The starting design is a 68-residue minibinder that lays two helices against an HTH gntR-type domain-containing protein from Mycoplasmatota. All structures and binding changes described here come from computation, and none has been measured in the lab.

Target sequence: MPDSKLDVFMRIKNHFKSLIEKGAYLEGEPLPSVRNAALDLGVNPNTVQKAYQALESDGLIEILPKKGAYVKAYETSDQHLIDALKHILDELKQKREIDEIIKLIKNYLGGNPL

Starting design: EEEEERRKIRREFLEFIAEYLAIILIIIRENRKGVDNEEEKRKFKRIEKELRKFLREFLTEEFIAEFQ

Backbone model:
């Protein structure tokens, strides 16, 4: 149970950072208004505002007066994709030979040059 | 202490689900780029939109559950 504003602030920041990194919000898309985000998450609007300001300081969003917070161009972090792929591959390796797994991946991706 | 461990395992599993959804979104967006047929392009756009909405809702529910 979070007992401090700092803990709640970090959770809100990380929540929206995760959404942006996972592609739930695309470049040029608005995040929810501070008020709507606060309602949706059940948290204080002032804390959401501070979290958005931190996201802007990190370069993930741009806050435009009267218009709101917009997702900026960013390089998609490959780390979460790599981590997910590793987990999937670990599961598959328990059930299939490595050569079979490679064939499945090539087939799904439409056959890059052989 | 058993309860805290179960909560940690649940959170890690749900984050893993969120990672899978993110990968699916990327694949759908890349496949949409190669589509010339307008009807098929519209289908990919609709699927992408629904998956992005689901991902937003999924992570919002996790935030609320962890906050409690």
């Amino acid at each position: 149970m979070p007992d401090s504003k700092l803990d709640v602030f970090m959770r809100i920041k990380n929540h929206f950072k995760s959404l942006i990194e996972k592609g739930a919000y695309l470049e040029g898309e608005p995040l929810p208004s501070v008020r709507n985000a606060a309602l949706d998450l059940g948290v204080n609007p002032n804390t959401v505002q501070k979290a958005y300001q931190a996201l802007e300081s990190d370069g993930l969003i741009e806050i435009l007066p009267k218009k709101g917070a917009y997702v900026k161009a960013y390089e998609t972090s490959d780390q979460h994709l790599i981590d997910a792929l590793k987990h999937i591959l670990d599961e598959l390796k328990q059930k299939r030979e490595i050569d079979e797994i490679i064939k499945l991946i090539k087939n799904y991706l439409g056959g890059n040059p052989l | 202490e058993e309860e805290e461990e179960r909560r940690k395992i649940r959170r890690e599993f749900l984050e893993f689900i969120a990672e899978y959804l993110a990968i699916i979104l990327i694949i759908i967006r890349e496949n949409r780029k190669g589509v010339d047929n307008e009807e098929e392009k519209r289908k990919f756009k609709r699927i992408e939109k629904e998956l992005r909405k689901f991902l937003r809702e999924f992570l919002t529910e996790e935030f609320i559950a962890e906050f409690q």

On the binder's first helix, Ala18, Glu19 and Ala22 gather around target Lys22, with Glu19 forming a salt bridge. Binder Tyr20, Ile23, Ile26 and Ile27 meet target Ile88, Ala84, Leu81 and Tyr108, respectively.

On the second helix, binder Arg52, Leu55 and Arg56 lie along the target loop around Ala24, and Leu59 touches target Leu19. Binder Phe63, Ile64 and Phe67 cover a patch that includes target Val8, Arg11, Ile12, His15, Leu41 and Val43.

Each candidate makes substitutions in the best design so far and is compared with it.

## Candidate 1

Tyr20Trp/Glu48Ser is predicted to weaken binding to the target. Binder Tyr20 rests against target Ile88, while Glu48 only grazes target Leu26. The variant has no reliable placement, so its contacts cannot be read. The larger indole may fit poorly, or serine may destabilize the second helix. Neither substitution is kept.

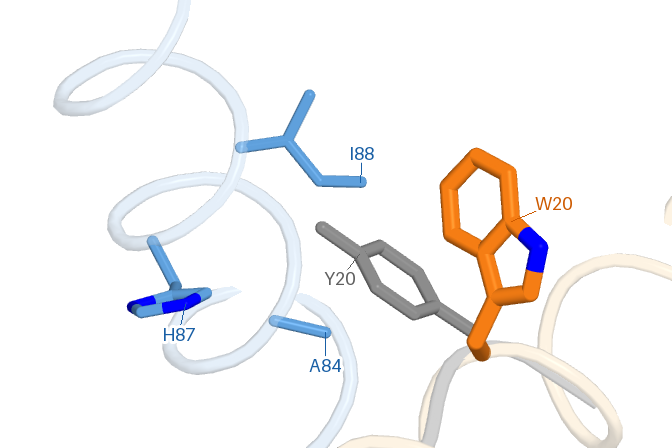
Tyr20Trp, overlaid on the earlier pose near target Ala84, His87 and Ile88, with the old side chain gray, the new one orange and target residues blue. The close-ups each come from a single predicted structure, whose polar contacts are dashed; the text counts only contacts that most of the models share.

## Candidate 2

With Ala18Leu/Tyr20Lys/Glu48Leu in place, the binder is predicted to underperform the starting design. Again the pose is uncertain. Lysine would bring a charge to the site beside nonpolar target Ile88, a plausible penalty, but the leucines introduced near target Lys22 and Leu26 could also contribute. All three are dropped.

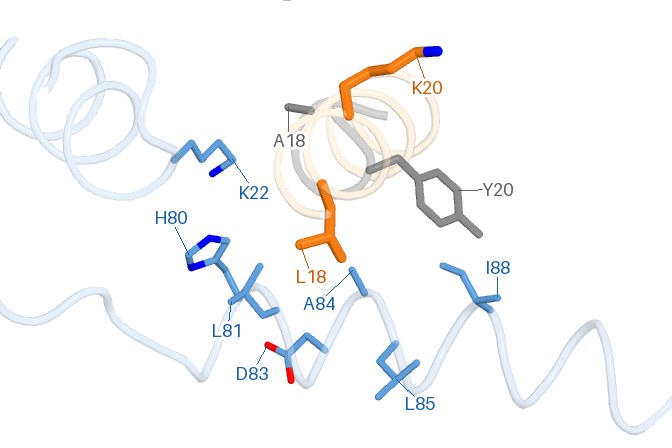
Ala18Leu and Tyr20Lys, overlaid on the earlier pose near target Lys22, Ala84 and Ile88.

## Candidate 3

Swapping in Ile23Gln is expected to leave a weaker binder. The isoleucine sits against target Ala84, and with glutamine no dependable pose emerges. This lone substitution suggests that the site needs a nonpolar side chain, since an amide is costly to bury without hydrogen-bond partners. Ile23 stays.

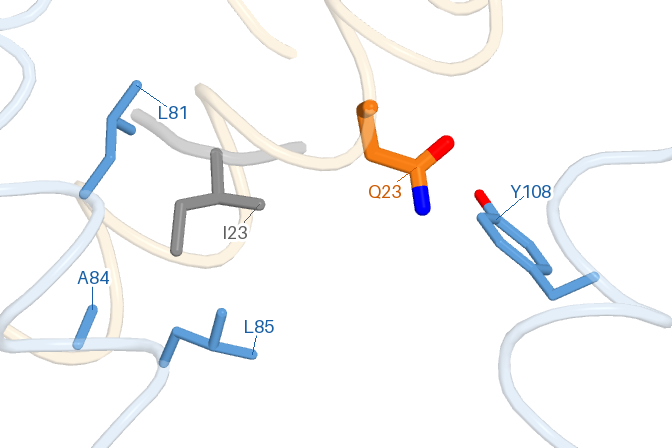
Ile23Gln, overlaid on the earlier pose among target Leu81, Ala84, Leu85 and Tyr108.

## Candidate 4

For Arg29Phe/Arg52Lys, predicted affinity falls. Binder Arg29 brushes target Leu26, while Arg52 lies across target Ala24 and Leu26 and forms a salt bridge with target Glu29. Lysine retains the charge but lacks arginine's reach and flat guanidinium group. With no trustworthy pose, its effect cannot be separated from that of phenylalanine, and both arginines remain.

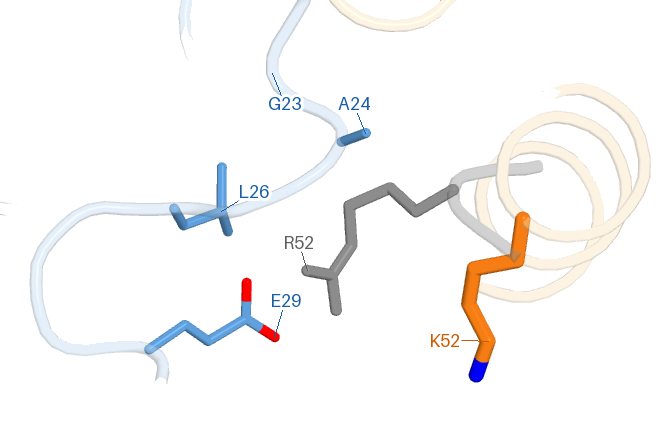
Arg52Lys, overlaid on the earlier pose beside target Ala24, Leu26 and Glu29.

## Candidate 5

Introduced into the starting design, Glu2Thr/Thr60Ile produces a predicted gain in binding. Binder Thr60 only skims target His15, Asp40 and Leu41, whereas isoleucine settles against Asp40 and Leu41. Exchanging a hydroxyl for more hydrocarbon beside a leucine is the likelier explanation, as binder position 2 has no lasting contact in either form. Both substitutions are carried forward.

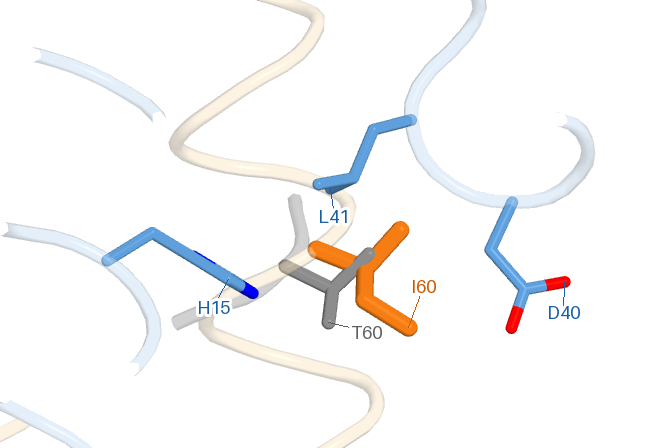
Thr60Ile beside target His15, Asp40 and Leu41.

## Candidate 6

Following Ala18Ile/Leu59Ala, the binder is expected to bind much more tightly. Binder position 18 still touches target Lys22 and position 59 still touches target Leu19, while Arg56 loses its contact with Leu19. These contacts hardly explain so large a gain. Isoleucine may cover more of the lysine's hydrocarbon stem, and alanine may let the second helix sit closer. The pair joins the best design so far.

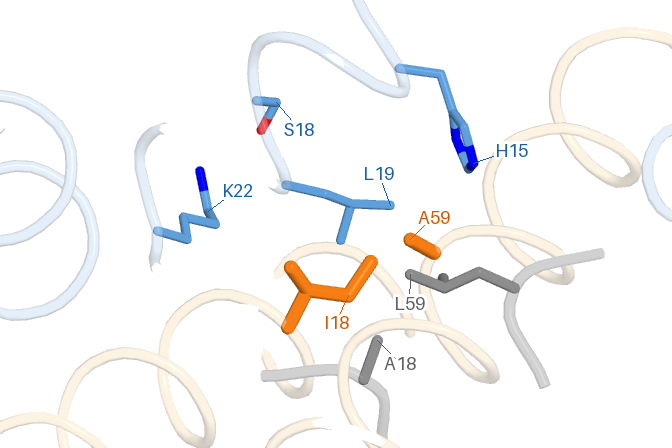
Leu59Ala and Ala18Ile near target His15, Leu19 and Lys22.

## Candidate 7

Glu15Trp/Arg29Gln/Phe63Ala greatly weakens predicted binding, and the binder can no longer be placed with confidence. Binder Glu15 has no persistent target contact, and Arg29 only slight ones. Phe63, however, nestles among target Arg11, Ile12, His15, Leu41 and Val43. Removing its ring probably empties that pocket, although the substitutions are not tested separately. None is kept.

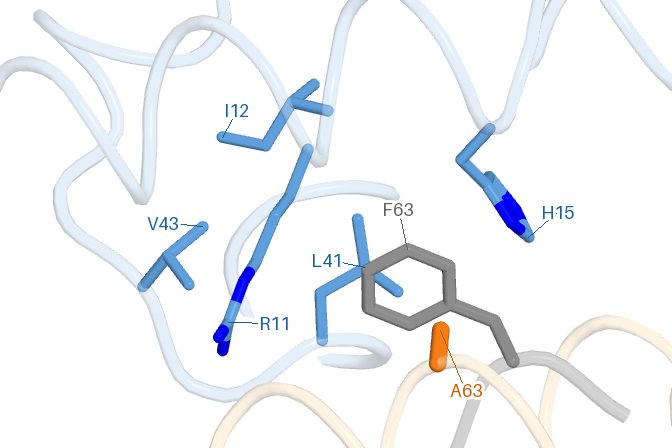
Phe63Ala among target Arg11, Ile12, His15, Leu41 and Val43.

## Candidate 8

With Arg56Ala in place, the binder falls short of the best design so far in predicted binding. The arginine donates a hydrogen bond to the backbone of target Ala24 and leans on target Tyr25. Alanine cannot replace that bond and scarcely reaches target Leu19 and Tyr25. Length and hydrogen bonding both appear useful here, so Arg56 stays.

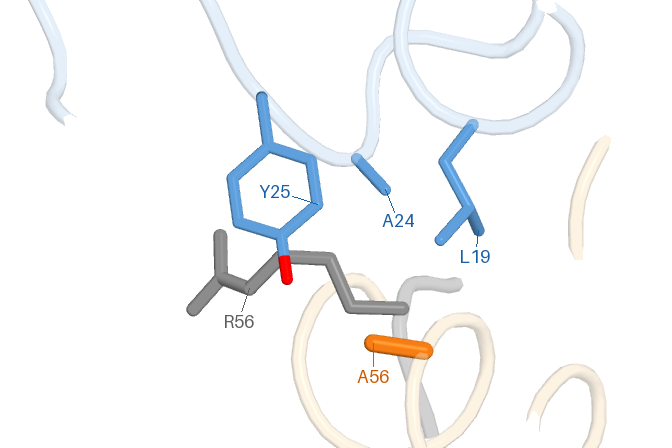
Arg56Ala near target Leu19, Ala24 and Tyr25.

## Candidate 9

Swapping in Phe58Tyr/Phe67Met gives a weaker predicted binder. Binder Phe67 touches target Val8, Arg11 and Val43, while methionine meets target Pro2 and Val8 in a shifted pose. Binder Arg29 gains contact with target Leu26, but Phe63 loses its backbone hydrogen bond to target Arg11. Position 58 has no stable target contact with either ring. The pair is set aside.

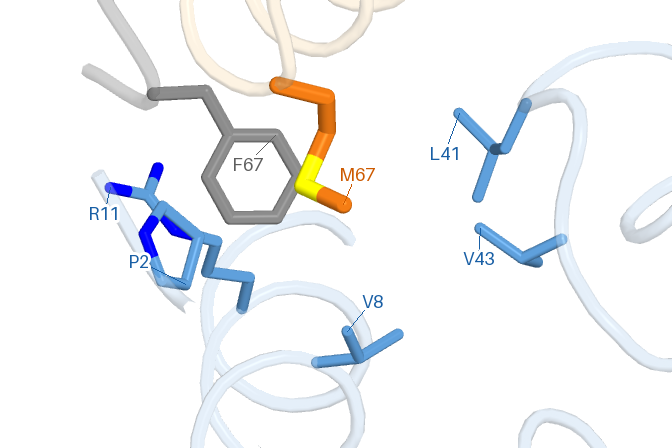
Phe67Met near target Pro2, Val8, Arg11 and Val43.

## Candidate 10

For Phe63Gln/Glu66Gln/Phe67Val, predicted affinity drops sharply. Binder Gln63 hydrogen-bonds to target Arg11 and still touches His15 and Leu41, but gives up Ile12 and Val43. Neutral Gln66 loses the salt bridge to target Arg11, and short Val67 no longer reaches target Val8. The pose shifts, and the new hydrogen bond apparently cannot repay the lost packing and charge pairing. All three are discarded.

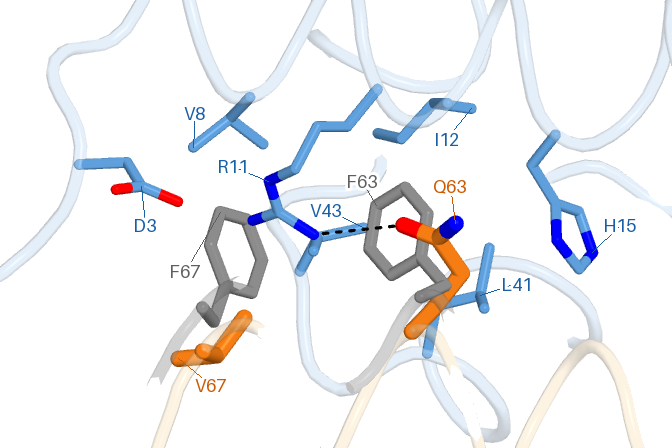
Phe63Gln and Phe67Val near target Val8, Arg11, Ile12, His15 and Val43.

## Candidate 11

Introduced into the best design so far, Phe16Val/Phe67Trp produces little net change in predicted binding. Valine loses the faint contacts of binder Phe16 with target His87 and Glu91. Tryptophan holds target Val8 and Arg11 but not Val43, and binder Leu25 gains contact with target Gly23. Position 67 seems to tolerate a larger ring, though opposing effects could cancel. The pair is not adopted.

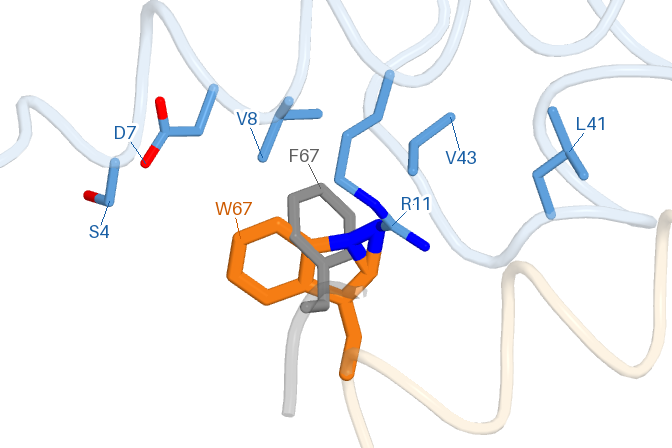
Phe67Trp near target Val8, Arg11 and Val43.

## Candidate 12

Following Phe67Met, the binder is predicted to bind more tightly. Methionine retains only target Val8 as a partner, and binder Phe63 loses its backbone hydrogen bond to target Arg11, so the contacts do not explain the gain. A flexible nonpolar chain may simply fit more easily. Met67 is carried forward.

Candidate 9 differs from this one only by Phe58Tyr, which implicates that substitution in the earlier loss, perhaps through altered packing within the binder.

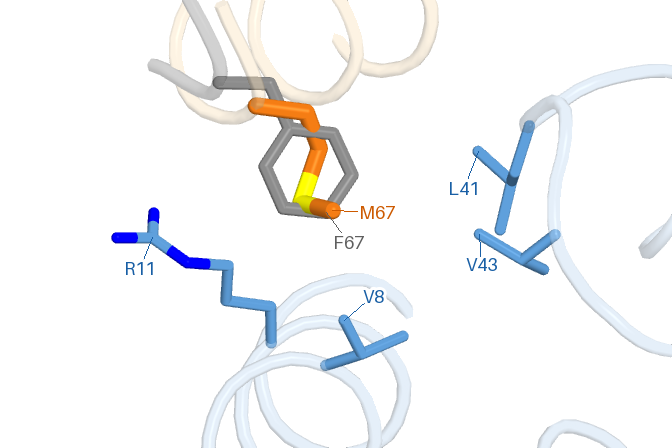
Phe67Met near target Val8, Arg11, Leu41 and Val43.

## Candidate 13

Lys53Ala/Ile64Leu is predicted to weaken binding. Binder Leu64 meets target Leu41 more fully than isoleucine does, and position 53 stays clear of the target. However, the pose shifts: binder Glu66 trades its salt bridge with target Arg11 for a backbone hydrogen bond, and Met67 leaves target Val8. These losses may outweigh the local improvement, and the pair is dropped.

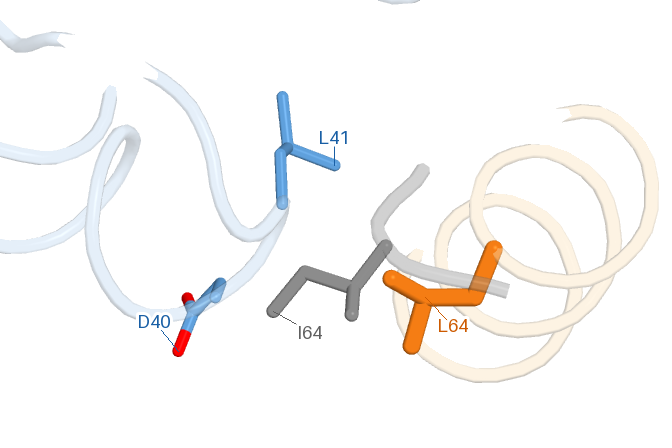
Ile64Leu beside target Asp40 and Leu41.

## Candidate 14

With Phe16Tyr/Phe63Tyr in place, the binder is expected to underperform the best design so far. Binder Tyr16 makes firmer contact with target His87, and Tyr63 keeps the pocket partners of phenylalanine, but Met67 loses target Val8. An added hydroxyl may sit poorly beside target Ile12 and Val43, though either tyrosine could be responsible. Both phenylalanines remain.

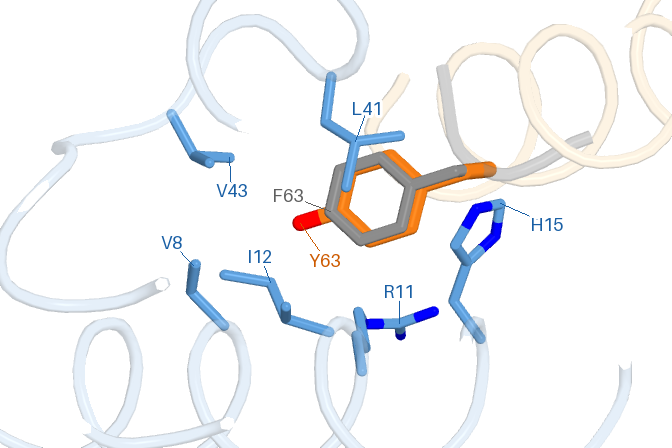
Phe63Tyr among target Arg11, Ile12, His15, Leu41 and Val43.

## Candidate 15

Swapping in Leu55Ile/Ala59Val leaves a far weaker binder in the prediction. Binder Ile55 keeps target Ala24 but loses Lys22, while Val59 touches target His15 as well as Leu19. Both new side chains branch close to the backbone, which suits helices less well and could crowd a close-fitting interface. Neither is retained.

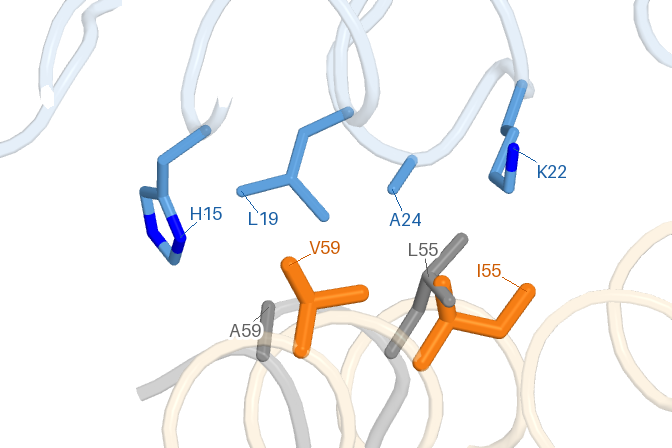
Leu55Ile and Ala59Val near target His15, Leu19, Lys22 and Ala24.

## Candidate 16

For Glu38Pro/Glu62Lys/Ile64Leu, predicted affinity improves. Binder Leu64 again rests against target Leu41, where isoleucine makes only glancing contact. Positions 38 and 62 have no regular target partners, and binder Arg52 loses its salt bridge to target Glu29. Because Leu64 also appears in the less favorable candidate 13, its value may depend on its companions, which could act through helix shape or overall charge. All three are carried forward.

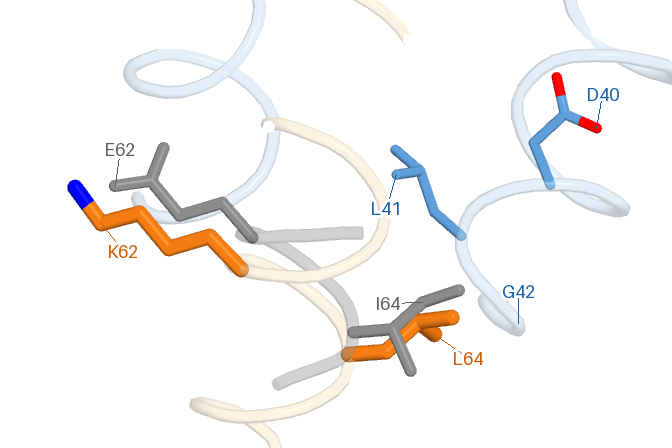
Ile64Leu and Glu62Lys near target Asp40, Leu41 and Gly42.

## Candidate 17

Introduced into the best design so far, Leu25Ala produces a predicted loss in binding. The leucine's light contacts with target Lys22 and Gly23 disappear, and binder Glu19 loses touch with target His87, although the salt bridge from binder Arg52 to target Glu29 returns. Leu25 may help seat the first helix despite its marginal position, and it stays.

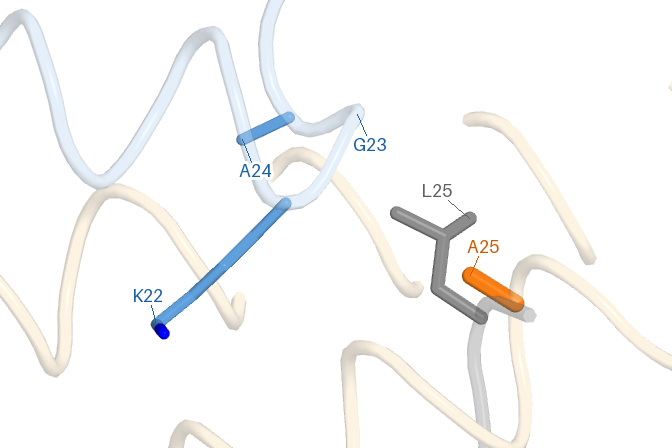
Leu25Ala near target Lys22, Gly23 and Ala24.

## Candidate 18

Following Leu55Asn/Glu66Asn, the binder is expected to bind much less tightly. Binder Asn55 still touches target Ala24, but presents a polar amide to its methyl group. Asn66 replaces the salt bridge to target Arg11 with a backbone hydrogen bond. On the first helix, binder Glu19 and Ile26 lose target His87 and His80, respectively. Asparagine's low helix propensity may add to these costs, and the pair is discarded.

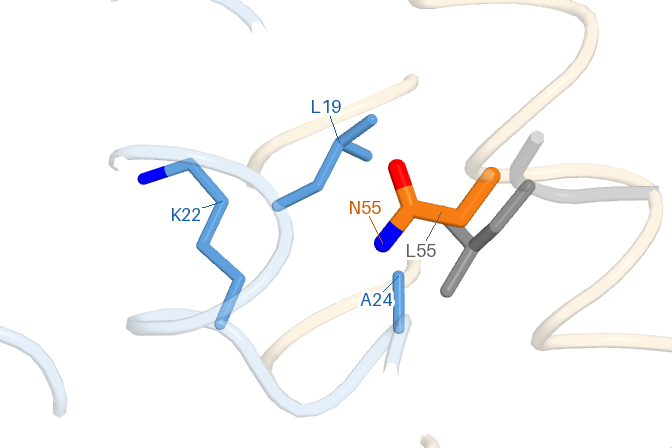
Leu55Asn near target Leu19, Lys22 and Ala24.

## Candidate 19

Arg52Leu/Ala59Asp/Phe63Tyr severely weakens predicted binding and yields no credible pose. Aspartate would press a charge against target Leu19, leucine may not span target Gly23, Ala24 and Leu26 as arginine does, and tyrosine adds a hydroxyl to the pocket around target Ile12. Any of these could contribute, and none is kept.

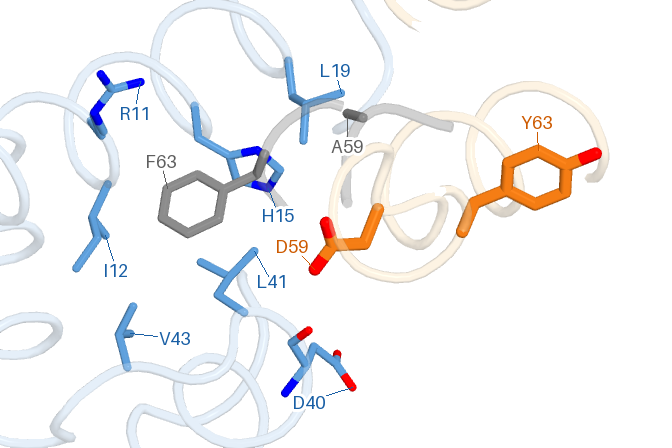
Phe63Tyr and Ala59Asp, overlaid on the earlier pose near target Ile12, His15, Leu19 and Leu41.

## The resulting design

Candidate 16 is the best overall, carrying Glu2Thr/Ala18Ile/Glu38Pro/Leu59Ala/Thr60Ile/Glu62Lys/Ile64Leu/Phe67Met. Its interface is modelled with confidence, and its predicted binding far exceeds that of the starting design.

Final sequence: ETEEERRKIRREFLEFIIEYLAIILIIIRENRKGVDNPEEKRKFKRIEKELRKFLREFAIEKFLAEMQ

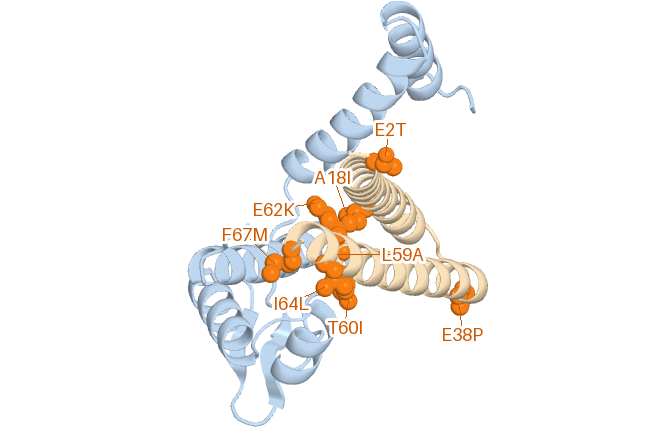
The final complex, with the target pale blue, the binder pale orange and side chains that differ from the start as orange spheres.

## What the target favors

On the second helix, the predictions favor phenylalanine at binder position 63, in the pocket formed by target Arg11, Ile12, His15, Leu41 and Val43. Nonpolar neighbors extend this patch: Ile60 and Leu64 against target Leu41, and Met67 against target Val8. They also favor a small Ala59 facing target Leu19, with Leu55 and Arg52 along the loop at target Ala24. The preferred polar contacts join binder Arg56 to the backbone of target Ala24, and Glu66 to target Arg11.

On the first helix, the favored design surrounds target Lys22 with Ile18, Ala22 and the acidic Glu19, supported by Leu25. Nonpolar Ile23 and Ile26 cover the target helix bearing His80, Leu81, Ala84 and Ile88.

The predictions argue most directly against glutamine at binder position 23, alanine at 25 or 56, and tyrosine at 58. With less certainty, because the evidence comes from combined substitutions, they disfavor replacing Tyr20, Arg52, Leu55 or Phe63, enlarging or charging position 59, and neutralizing Glu66.